The binder covers a patch of the MoaF-like domain-containing protein made mostly of strands, where methionines, isoleucines and aromatic rings lie among lysines, glutamates and a few polar loops.

The target's sequence: MNTTSKKFYTNSRLKIKMNAIVLEMLFETENKMSFTIIDGGGKIENGYTETVETKVTELRTNLFLITWKEISGTTISQIHDLENKLVYTNITMTNGKFYQTTGTIITHNPY

The starting design, a helical minibinder of 73 residues: GELARAIDRAWRLLEPLLERYDGREARRARRSFRRALRRRARTPEDVRRILRRTRATYGATALLVSPGDEVRR

Folding the sequences together gives this model.
């Protein structure tokens, strides 16, 4: 068995770059992900980590929508484009501020 | 000393997150953080733990984007 969509994301580990920040995402279960800051760019300490309850939707082969809500109430929507190695991120804070950015996938370890 | 340096560094690390909030909420967050430091910060590790909790409360994920990434109406 070479790959399956479920195995591909469960236990998947991705290193991504967003602006000056490098972080690693580990999809621990079907609906749980932890991220860890590898290089915080002077804005957040290295090693900072959070575990969040996620919903992962396969839009098509190698294209995933990941959504979660943080303890703060901030909501995040991310698209992982594995083919082009791009990450599109929308962040909405409870005060109404809305951010959009495009980042890159540095490494992806599906198995 | 070492504790005081850890406290100063923690304030510098918190400030970029608070810039995402209006003045009232930012002032409230600073008061809460200062109180937590006064009550519980005995070692540099205590300071780091308090900072981590505060960042989780105010949405540390916002630090992954720059202010220039904000979509204006």

At the outset, binder residues 60 to 64, in helix 4, rest on this patch, and the loop that follows runs along the target strand from K97 to T101. Helix 3 reaches target E45 and Y48, while the end of helix 1 meets target M93. Each round makes its changes on the best design so far, which I call the template. All structures and binding effects here are computed, and none is measured.

In round 1, it would seem that R20D+L64N leaves predicted affinity lower. In helix 4, binder L64 lies against target M18, I21 and L23; asparagine keeps I21 but trades the other packing for hydrogen bonds to the target backbone. In helix 1, the new D20 forms a salt bridge with target K97. The binder also shifts, and its R55 lets go of target K43, I44 and E45. The new polar bonds probably do not repay the lost packing, though the two changes cannot be separated.

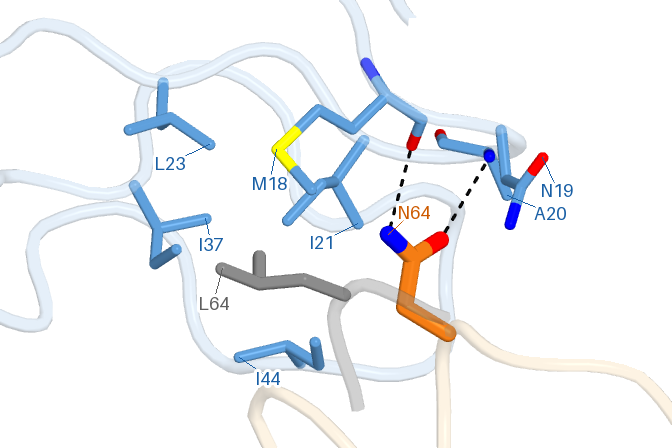
L64N beside target M18, N19, I21 and L23, with the old side chain gray, the new one orange and target residues blue. In every panel, a dashed line is a polar contact in that particular model; some don't hold up in repeat predictions, and the text doesn't count them.

Round 2 brings L13M+T57R, and the computed outcome is a more stable complex. In helix 1, binder L13 only grazes target G42 and K43, whereas methionine settles against target I44 and E45. Position 57, in helix 3, hardly meets target S72 with either side chain. The longer, flexible methionine is thus the likelier contributor, although it is not tested alone. Both changes enter the template.

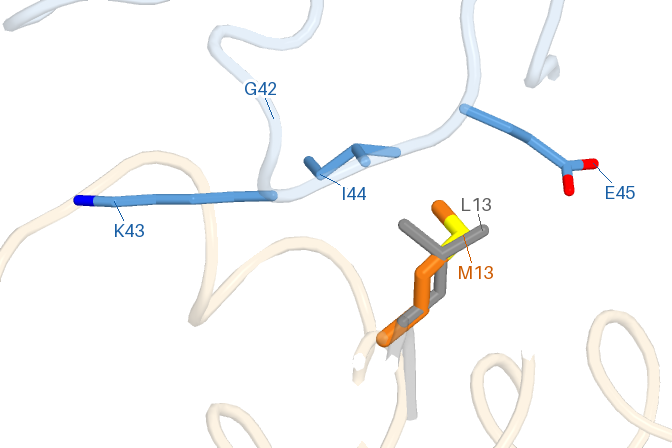
L13M next to target G42, K43, I44 and E45.

Binding after A60L+A62P, in round 3, is predicted to be far weaker. These helix 4 alanines touch target Y48 and M93, respectively. The variant cannot be placed reliably, so there are no new contacts to read. Proline may distort the helix and leucine may crowd a close approach, but both are inferences.

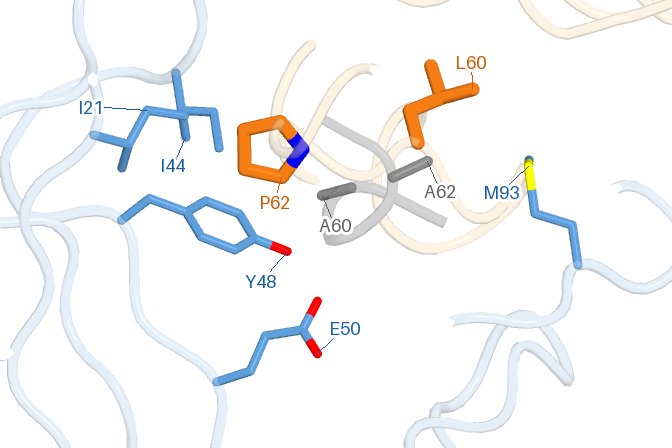
A60L and A62P, laid onto the earlier design's pose, near target Y48, E50 and M93.

Bearing Y21L+E70R in round 4, the binder is expected to hold the target less strongly. Its loop residue Y21 leans on target M93 and N95, which leucine scarcely reaches. At binder position 70, in the C-terminal loop, arginine still lies along target K97 and Y99 but brings a positive charge close to that lysine. Repulsion is a plausible cost, and the lost ring may add to it.

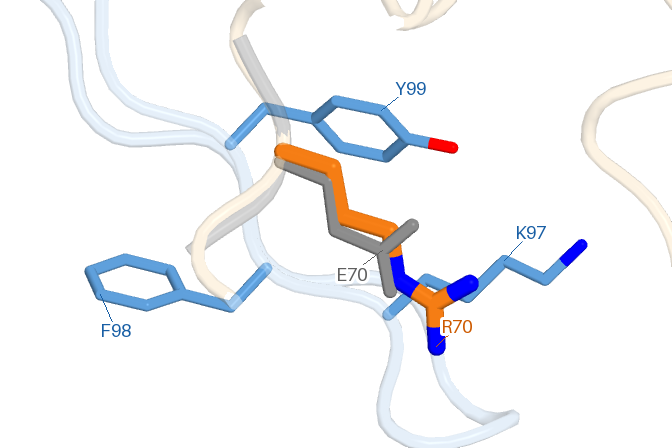
E70R on the binder alongside target K97, F98 and Y99.

In round 5, R52H would seem to leave modelled affinity about where it was. Binder R52, in helix 3, makes a salt bridge to target E45 and rests on target Y48. Histidine keeps the tyrosine contact and replaces the bridge with a hydrogen bond to the backbone of target T49. It looks like an even trade, and the template keeps arginine.

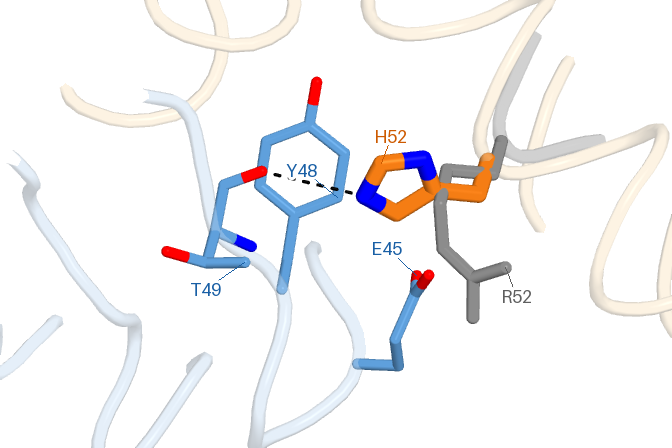
R52H with target E45, Y48 and T49.

The predicted outcome of R20F+A60H, in round 6, is a less stable complex. Binder F20 stays on target M93 and adds Y99, but the backbone hydrogen bond to target K97 goes. Binder H60 gains a hydrogen bond to target Y48. Meanwhile, binder R55 slips off target I44, and binder T61 moves from target F35 to I76. Extra bulk at position 60 may be nudging its neighbours.

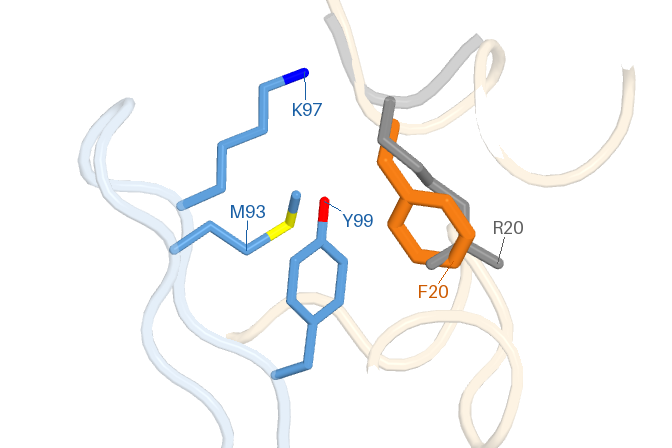
R20F among target M93, K97 and Y99.

After A60P+V65I in round 7, computed binding is far weaker. Both new side chains find partners: binder P60 touches target F35, Y48 and E50, and I65, just past helix 4, keeps target Y99 while exchanging T101 for I91. However, binder T61 loses its packing against target F35 and E70. I suspect proline disturbs how helix 4 sits, though isoleucine may share the blame.

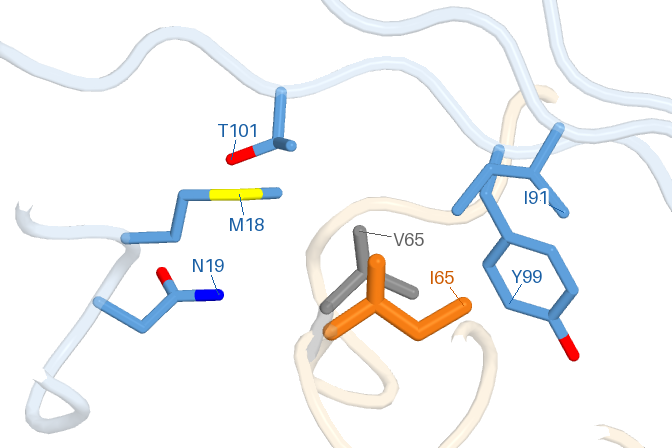
V65I near target I91, Y99 and T101.

Carrying R52K+V65I in round 8, the binder is predicted to bind less strongly. Lysine preserves the charge at position 52, yet loses the salt bridge to target E45 and only brushes Y48. Binder I65 adds target I91 to its contacts, while binder R55 releases target K43 and I44. Positive charge alone apparently cannot replace the flat group that arginine or histidine lays against the tyrosine.

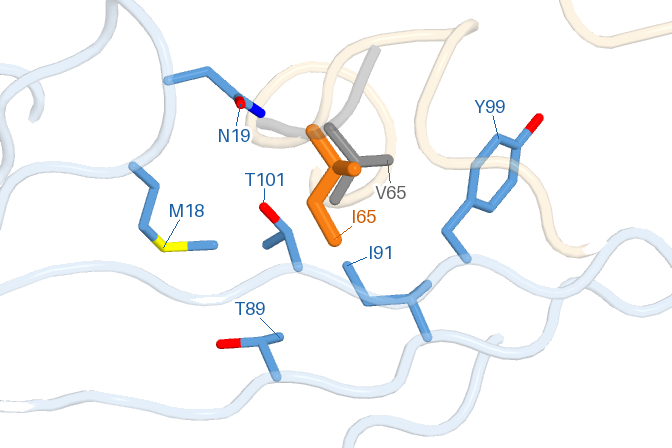
V65I surrounded by target T89, I91, Y99 and T101.

In round 9, it would seem that V65Y+V71S leaves predicted affinity far lower. Binder V65 sits against target Y99 and T101. Farther along the loop, binder V71 pairs its backbone with target F98 and touches both F98 and Q100. No dependable pose emerges for the variant. Tyrosine may be too large for the first site, and serine offers little nonpolar surface at the second.

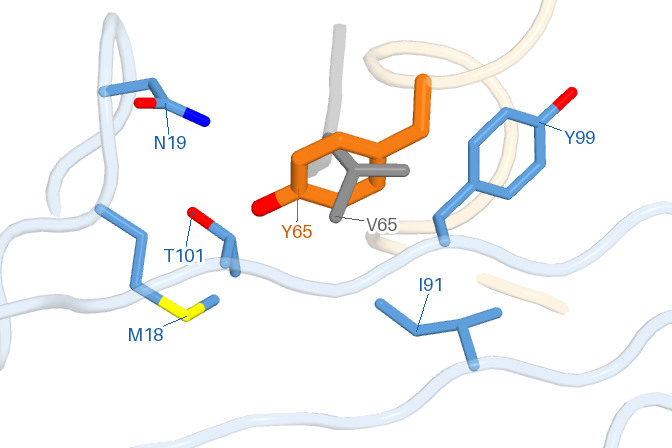
V65Y with target M18, I91, Y99 and T101.

Round 10 tries R55Y, and the computed outcome is a much more stable complex. In helix 3, the arginine touches target I44 and hydrogen-bonds to the backbone of K43. Tyrosine spans target I44 and Y48 and bonds to the backbone of E45 instead. Around it, binder R9 gains a salt bridge to target E45, and the backbone of binder A56 bonds to target Y48. This single change earns the credit, probably because a ring with a polar tip suits both the nonpolar side chains and the exposed backbone here. Y55 joins the template.

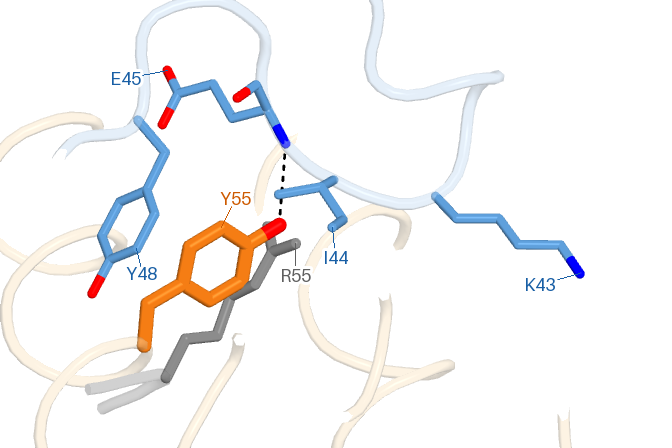
R55Y beside target K43, I44, E45 and Y48.

Binding after V65I+E70G, in round 11, is modelled as far weaker. Binder I65 keeps valine's partners and adds target Q100, but glycine has no side chain to lay along target K97 and Y99. Helix 4 also loses touch with target F35 and L23. Lost packing and a floppier loop could explain the drop, although isoleucine cannot be cleared.

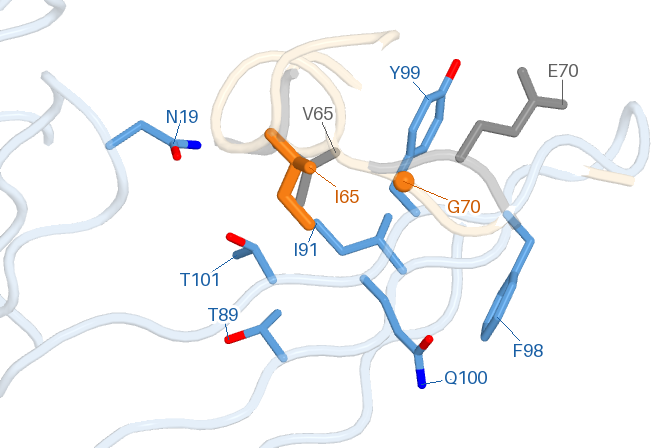
V65I and E70G on the binder, opposite target I91, Y99, Q100 and T101.

With E25Q in round 12, the binder is expected to bind with about the same strength. This helix 2 position only skims target N95 before and after, so its charge presumably matters little to the interface. The template keeps glutamate.

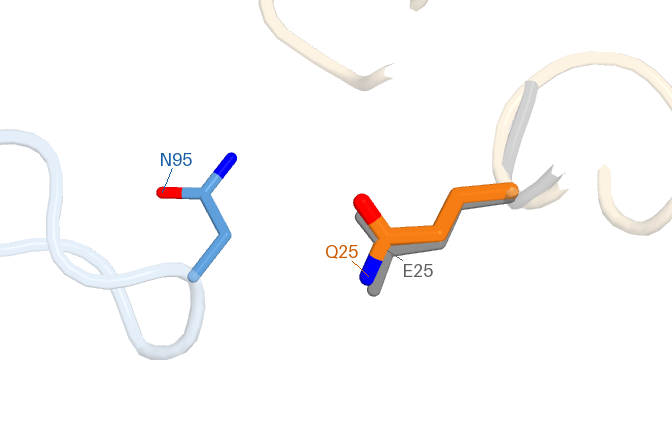
E25Q near target N95.

In round 13, R20F+V65A would seem to leave computed affinity roughly where it was. Binder F20 again adds target Y99, while A65 keeps target Y99 and T101 but falls short of I91. A gain may offset a loss, or both changes may be nearly neutral. Neither is carried forward.

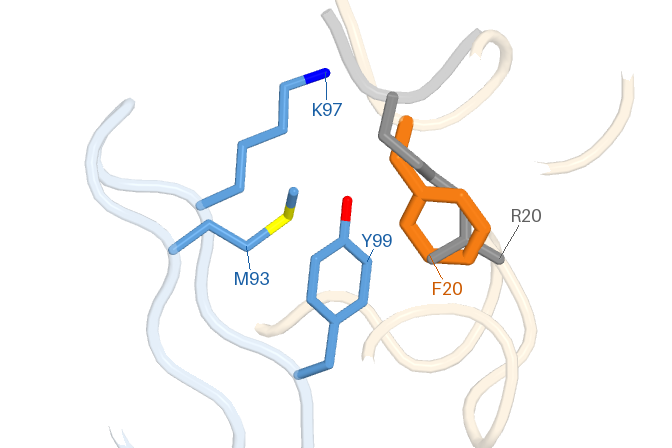
R20F facing target M93, K97 and Y99.

The predicted outcome of Y21A+V65W, in round 14, is a greatly destabilized complex. Alanine removes the binder ring that rests on target M93, and tryptophan puts a very large side chain where valine fits among target I91, Y99 and T101. The variant's placement is too uncertain to interpret, but the parallel with tyrosine at position 65 suggests crowding.

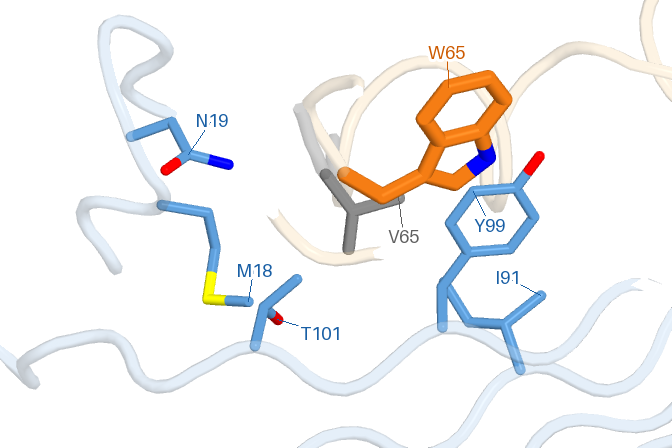
V65W amid target M18, N19, I91, Y99 and T101.

After S66L+D69L in round 15, binding is predicted to be far weaker. In the C-terminal loop, binder D69 hydrogen-bonds to target N19 and T101, lies against Y99 and T101, and pairs its backbone with Q100. Leucine retains only a glancing contact with target Q100. Binder L66 does reach target N19, which serine hardly did, but that is probably poor compensation for the lost polar network.

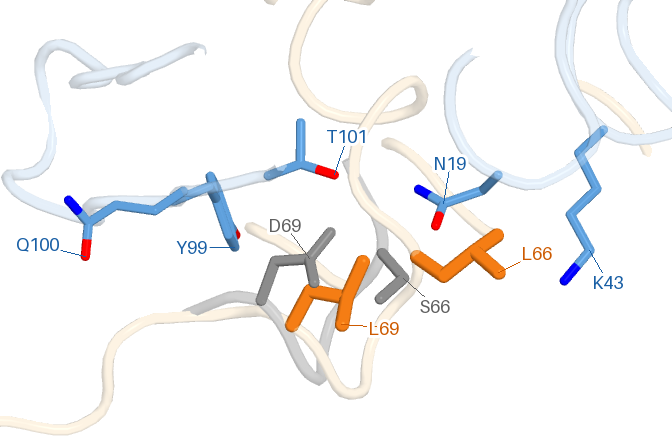
S66L and D69L with target N19, Y99, Q100 and T101.

Bearing Y21K+R52H in round 16, the binder is predicted to bind more strongly. Its H52 stays on target Y48 and meets E45 with a hydrogen bond in place of the salt bridge. Binder K21 scarcely reaches target M93. Binder P16 gains contact with target K43, while binder R20 leaves target M93 and N95 and approaches the like charge of K43. These contacts do not readily explain the gain. R52H alone was about neutral, but on a template without Y55, so neither change can take sole credit. Both are kept.

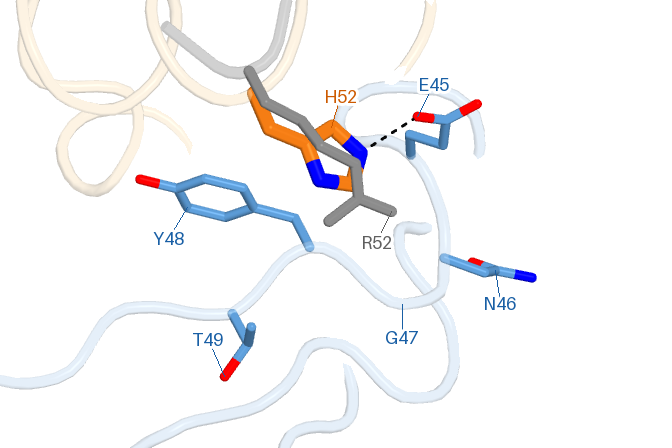
R52H beside target E45, G47, Y48 and T49.

The best design overall carries L13M+Y21K+R52H+R55Y+T57R. It is predicted to bind far more strongly than the start, and its interface is modelled with confidence.

Its sequence: GELARAIDRAWRMLEPLLERKDGREARRARRSFRRALRRRARTPEDVRRILHRTYARYGATALLVSPGDEVRR

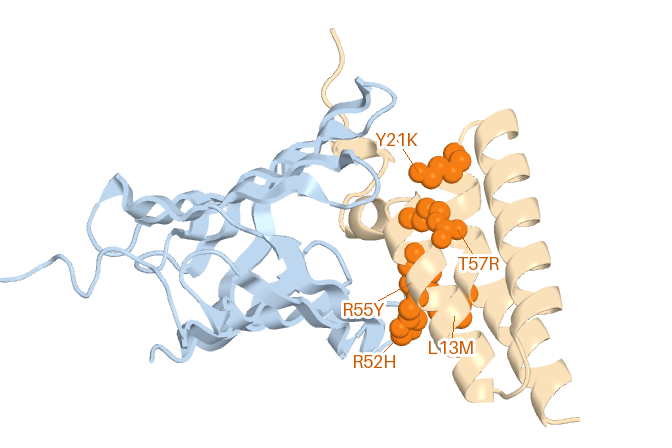
The whole final complex, with the target pale blue, the binder pale orange and the side chains that differ from the start as orange spheres.

What the predictions favor most clearly is good packing over target I44, E45 and Y48. That means tyrosine at binder position 55, probably helped by methionine at 13, with histidine or arginine at 52 to meet both the glutamate and the ring. In helix 4, they favor keeping small residues at 60 and 62, threonine at 61 to bond to target E70, and leucine at 64 against target M18 and I21.

Along the target strand from K97 to T101, the favored binder has a small nonpolar residue such as valine at 65, aspartate at 69 for its hydrogen bonds, glutamate at 70 beside the target's lysine, and valine at 71 where the backbones pair. The things to avoid in the binder are proline or added bulk at 60 and 62, a polar residue at 64, anything larger than valine at 65, a nonpolar residue at 69, and arginine or glycine at 70. These warnings all come from paired changes, so each remains an inference about the individual position.